The target is a glycerol-3-phosphate responsive antiterminator from Eubacteriales, possibly a single domain of it: MGFLETIMEGTKIGGALRRLEDLEELIGHPKIRTIFLLGGDVNQLPNAIKRIRVAQKNVLAHIDLIEGIGKDKAGIHLLKRMGVQGIVTTKSNLVKLTHDEGLWVVQRVFIVDSESIKTAIRVASDMKPSAVEILPATVPRFVIRDLKKSLGIPVLAGGLLRTEADVREAFEKGIDAVSTSLRHLWQFS

Its binding site combines hydrophobic loops and strands with several arginines. The starting binder is a nanobody: QVQLQESGGGLVQPGSSLRLSCAASGFDFREYLMHWVRQAPGKGPEWVSSILGSINITNYATSVKGRFSISRDNPSKTLYLQMNSLRPEDSAVYYCARQPILDLDLDDLEPDYRGQGTQVTVSS

Initially, the binder's CDR2 lies against target Val112, Pro136 and Val139, while its acidic CDR3 reaches target Arg18, Leu160 and Arg162. Residues are numbered sequentially along each chain, not by an antibody scheme. All structures and outcomes here come from computation, not measurement.

Trial 1, I57V+L106E, ranks worse than the start. In CDR2, the shorter valine loses target Thr138. In CDR3, Glu106 forms a salt bridge with target Arg18, but binder Asp108 loses its own, so the added charge may gain little.

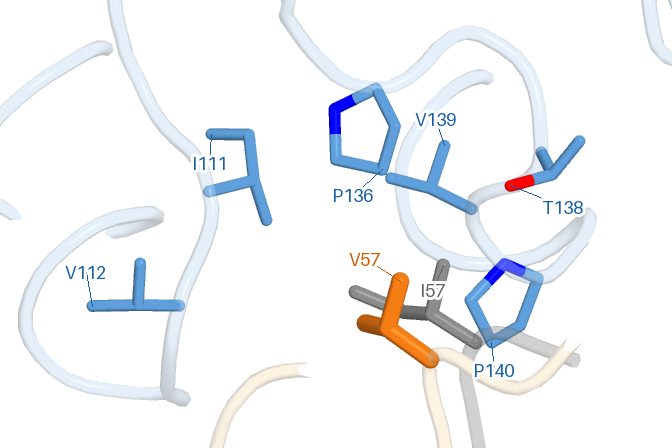
I57V beside target Pro136, Thr138 and Val139, with the old side chain gray, the new one orange and target residues blue. Only one of the repeated predictions is pictured each time, with dashes for its possible hydrogen bonds; the text goes by what most predictions agree on, which may be fewer bonds.

Trial 2, S54G+N56S, is predicted to be deleterious. Binder Gly54 keeps the backbone hydrogen bond to target Val112, but the neighboring isoleucines lose contact with target Val112 and Thr138. A more flexible CDR2 may hold them less well.

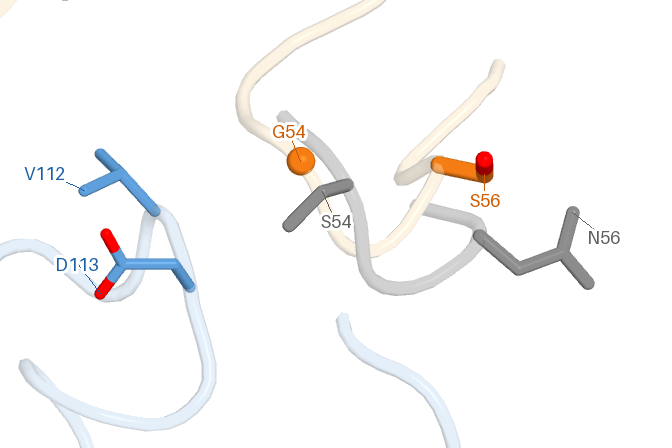
S54G+N56S near target Val112 and Asp113.

Trial 3, L106R+D107Y, ranks better and becomes the working design. Where leucine had no steady partner, binder Arg106 rests against target Leu65 and hydrogen-bonds to its backbone, while its own backbone bonds to target Arg18. Binder Tyr107 gives up aspartate's hydrogen bonds and only grazes Arg18. The contacts point toward the arginine, but neither substitution is tested alone.

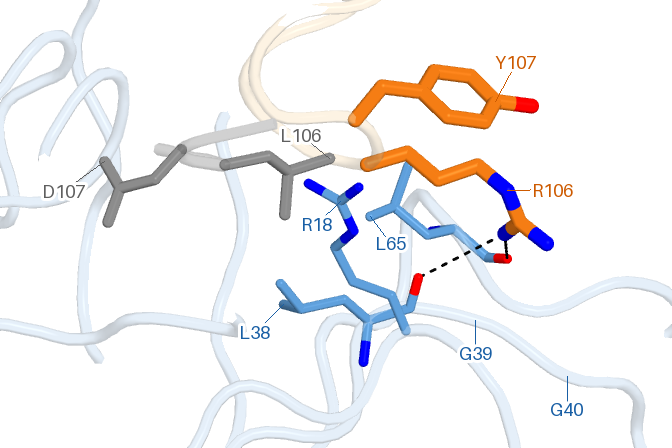
L106R+D107Y near target Arg18, Leu38 and Leu65, with the old binder laid onto the new pose.

In trial 4, L102F+D108F ranks far worse than the working design. Binder Asp108 had been bonding to the target's Leu160 backbone and pairing with Arg162; phenylalanine can do neither and finds no lasting contact. The other new ring, at 102, meets target Phe110 less well than leucine did.

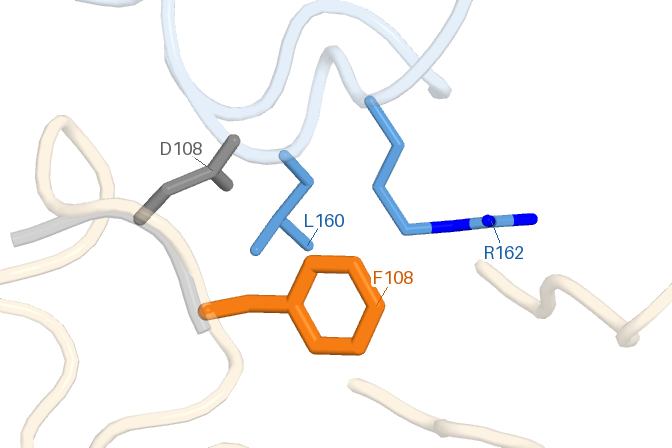
D108F near target Leu160 and Arg162, with the old binder laid onto the new pose.

Trial 5, N56D+I101P, is predicted to be strongly deleterious. The binder can no longer be placed reliably, leaving its new contacts unknown. Its Ile101 had touched target Phe110 and Val112, and proline may disturb both that packing and the CDR3 backbone.

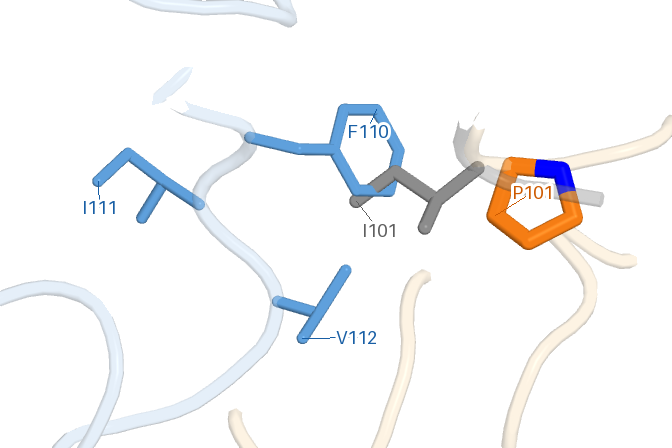
I101P beside target Phe110, Ile111 and Val112.

With D105G+D108S, trial 6 ranks better, and both substitutions are carried forward. Binder Gly105 keeps the backbone bond to target Arg108 and removes a negative charge near target Asp64, although salt bridges to Arg108 and Arg162 leave with the two aspartates. Binder Tyr107 now lies against target Leu135 and Gly158 and hydrogen-bonds to Glu133. The smaller, uncharged neighbors plausibly let the ring settle into this pocket.

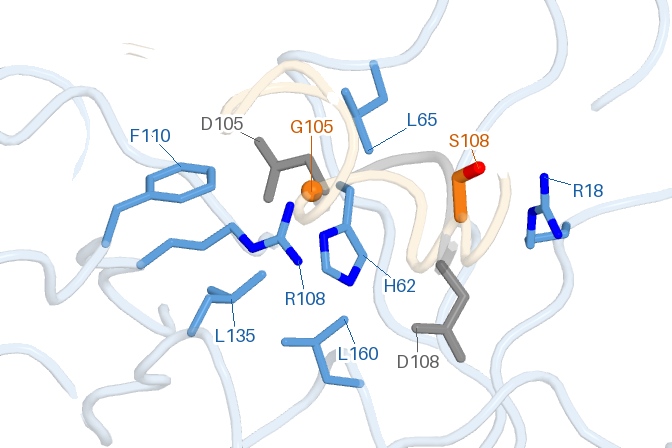
D105G+D108S near target Arg18, Arg108, Phe110 and Leu160.

Trial 7, I55V+Y107D, ranks far worse. No trustworthy binding geometry emerges. Aspartate cannot fill the tyrosine's pocket and could be repelled by target Glu133, though shortening binder Ile55 beside target Asp113 may also matter.

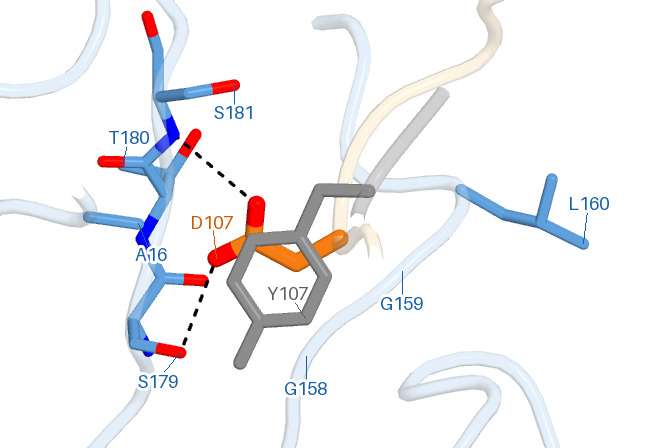
Y107D among target Ala16, Gly158, Gly159, Ser179 and Thr180.

Trial 8, G105R+L109Q, is predicted to be neutral, so the working design stays. Binder Arg105 retains the backbone bond and adds packing with target Leu65 and Phe110. Binder Gln109 trades contact with target Leu182 for a hydrogen bond to the Leu161 backbone. Gains and losses may cancel, and glycine is evidently not essential at 105.

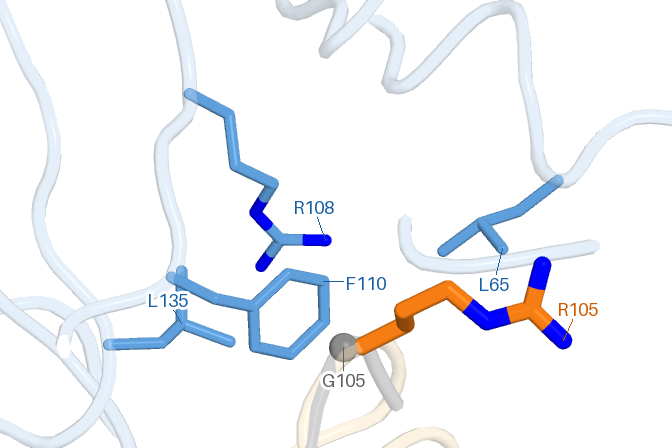
G105R near target Leu65, Arg108 and Phe110.

In trial 9, S54R+N59Y ranks far worse. The complex is too uncertain for contacts to explain why. Both substitutions add bulk where CDR2 approaches target Val112 and Thr138, so crowding is one possibility.

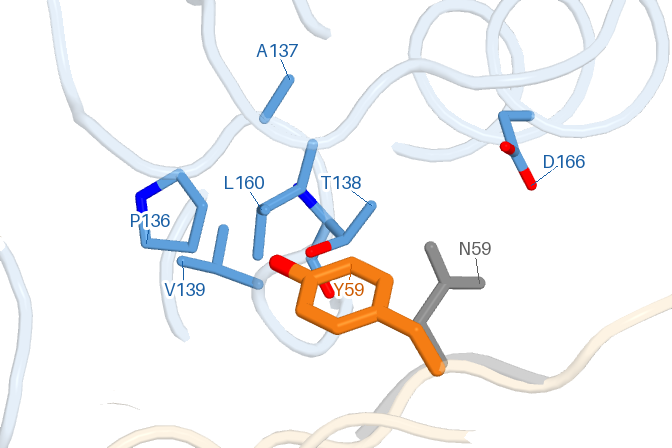
N59Y near target Thr138, Leu160 and Asp166, with the variant laid onto the earlier design's pose.

For trial 10, I101L+R106A, the prediction is strongly deleterious. The binder finds no convincing placement. Alanine lacks the reach that let binder Arg106 touch target Leu65 and bond to the Leu38 backbone, a plausible cost alongside the altered shape at binder position 101.

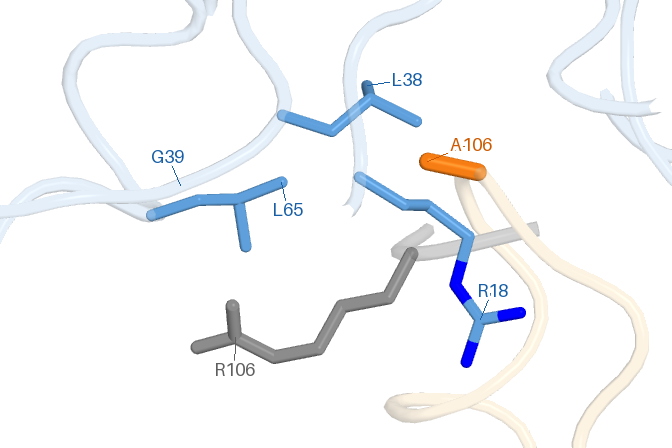
R106A near target Arg18, Leu38 and Leu65, with the variant laid onto the earlier design's pose.

Trial 11, I101L+L109I, ranks worse. Binder Leu101 keeps target Phe110 and adds Val112, but binder Ile109 loses target Leu160 and Leu182, retaining only Arg162. Moving a side chain's branch point can apparently spoil a fit even when its hydrophobic character is preserved.

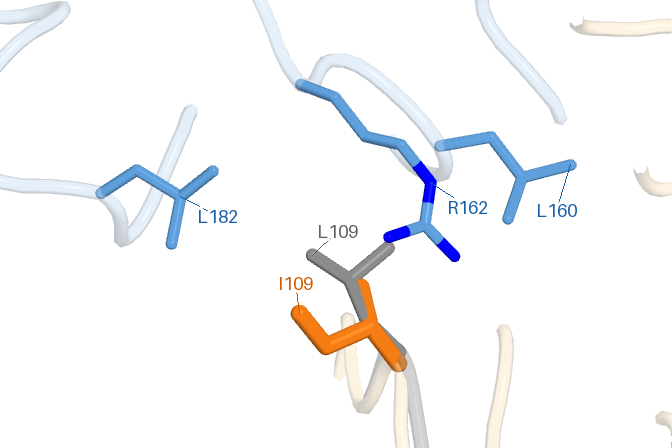
L109I beside target Leu160, Arg162 and Leu182.

Trial 12 combines I57V+L104F and ranks far worse. Its modelled arrangement is unreliable. Binder Ile57 had nestled among target Ile111, Val112, Pro136, Val139 and Pro140, and binder Leu104 against target Phe110 and Leu160. Valine may underfill the first patch, consistent with trial 1, while phenylalanine may crowd the second.

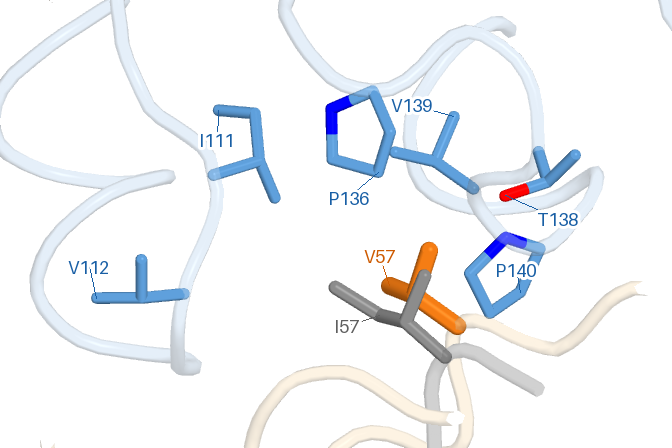
I57V among target Ile111, Val112, Pro136, Val139 and Pro140.

In trial 13, Y107H+L109Y is predicted to be strongly deleterious. Binder His107 still touches target Leu38, Ser179 and Thr180, but loses the Glu133 bond and much of the pocket lining. Binder Tyr109 leaves target Arg162 and Leu182 for Gly159 and the Leu160 backbone. Having an aromatic ring at 107 seems insufficient by itself.

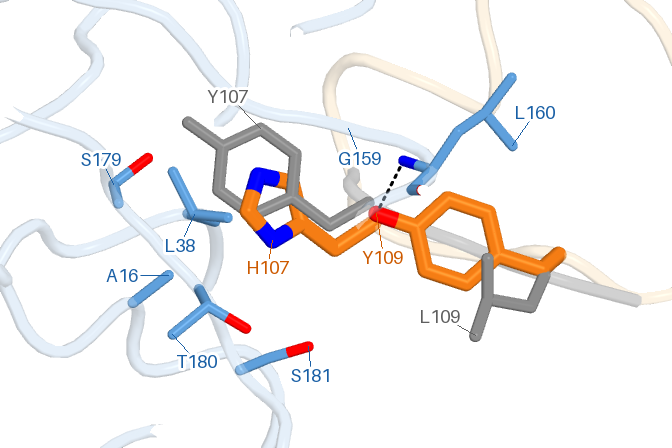
Y107H+L109Y near target Leu38, Gly159, Leu160 and Ser179.

Trial 14, L104V+Y107E, ranks far worse. Binder Glu107 hydrogen-bonds to target Gly159 and Ser181, and binder Val104 exchanges target Phe110 for Leu135, Pro136 and Gly159. These new contacts apparently cannot replace the tyrosine's broad packing.

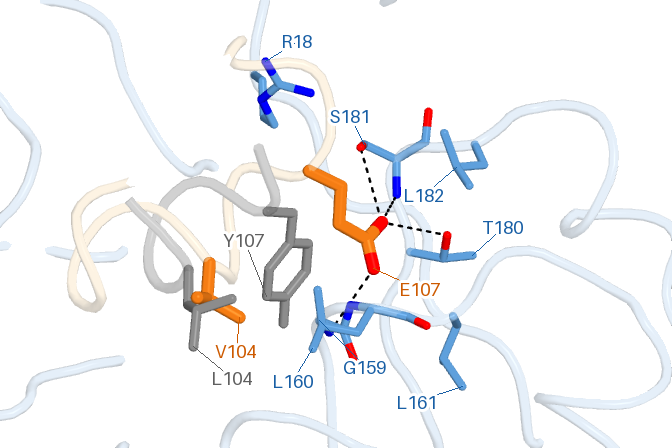
L104V+Y107E near target Gly159, Leu160 and Ser181.

Trial 15, N59Q+L102S, is predicted to be beneficial and gives the new working design. Binder Asn59 had rested on target Thr138; glutamine, one methylene longer, hydrogen-bonds to target Arg162, Asp166 and the Leu160 backbone. Binder Ser102 sacrifices only a glancing contact with target Phe110, and binder Tyr107 gains a bond to target Ser179. The new polar network is a likely explanation, though the serine may contribute.

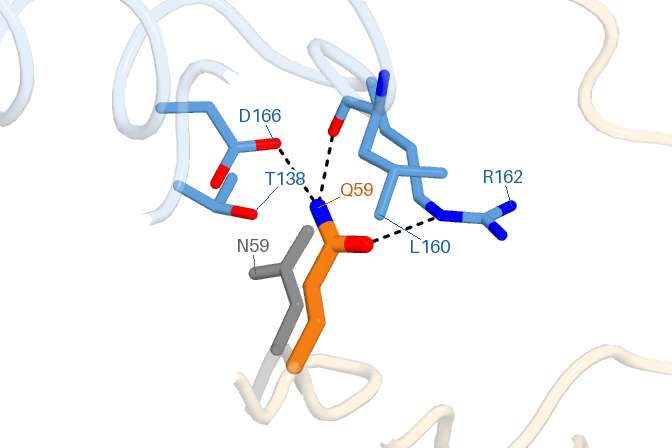
N59Q among target Thr138, Leu160, Arg162 and Asp166.

Restoring two original residues with G105D+Y107D, trial 16 ranks far worse. Binder Asp105 forms salt bridges with target Arg18 and Arg108, and binder Asp107 finds several hydrogen bonds. However, the ring's packing disappears and binder Gln59 loses target Asp166. Charge pairing seems a poor substitute for filling the pocket.

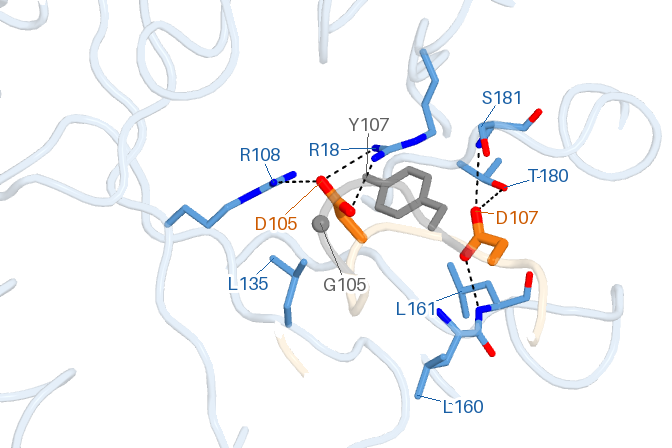
G105D+Y107D near target Arg18, Arg108, Leu160 and Thr180, with the old binder laid onto the new pose.

Trial 17, Q59S+I101E, is predicted to be strongly deleterious. The binder shifts, bringing its Ser59 to target Arg51 and Ala55 and leaving its Glu101 without a stable partner. Serine is probably too short for the glutamine's network, and a carboxylate is ill suited to target Phe110 and Val112.

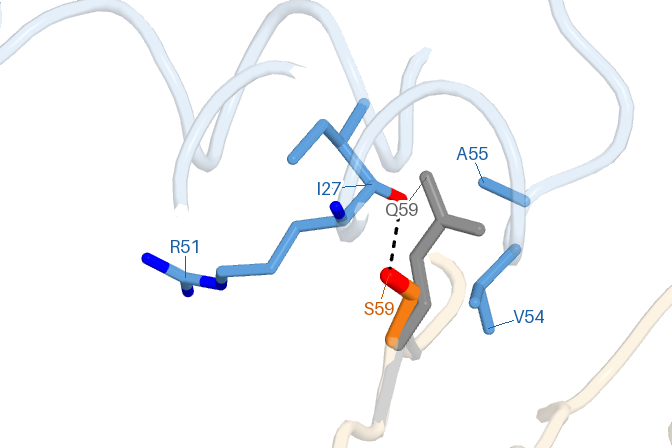
Q59S near target Arg51, Val54 and Ala55, with the old binder laid onto the new pose.

The best design is that of trial 15, carrying N59Q+L102S+D105G+L106R+D107Y+D108S. It ranks far better than the start, and its interface is predicted with confidence: QVQLQESGGGLVQPGSSLRLSCAASGFDFREYLMHWVRQAPGKGPEWVSSILGSINITQYATSVKGRFSISRDNPSKTLYLQMNSLRPEDSAVYYCARQPISDLGRYSLEPDYRGQGTQVTVSS

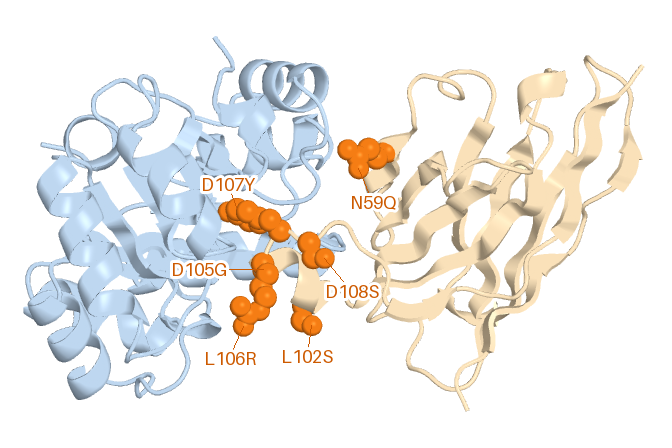
The final complex, with the target pale blue, the binder pale orange and side chains that differ from the start as orange spheres.

Against this target, the predictions favor a tyrosine at binder position 107, filling the pocket lined by target Ala16, Leu38, Leu135 and Gly158 and bonding to Glu133 and Ser179. Around it they favor arginine at binder position 106 and small, uncharged residues at 105 and 108, although arginine at 105 is tolerated alongside L109Q. In CDR2, glutamine at 59 has the reach for target Arg162 and Asp166, while the backbone of binder Ser54 holds target Val112. Aliphatic side chains at binder positions 55, 57, 101, 104 and 109 cover the surface around target Phe110, Val112, Val139 and Leu160.

The predictions disfavor acids or histidine at binder position 107, proline or glutamate at 101, trimming at 57 or 106, and added aromatic bulk at 59, 104, 108 or 109. Because every substitution came with a partner, these preferences are inferences. Together they suggest that, despite the site's arginines, close fit does more for predicted binding than extra negative charge.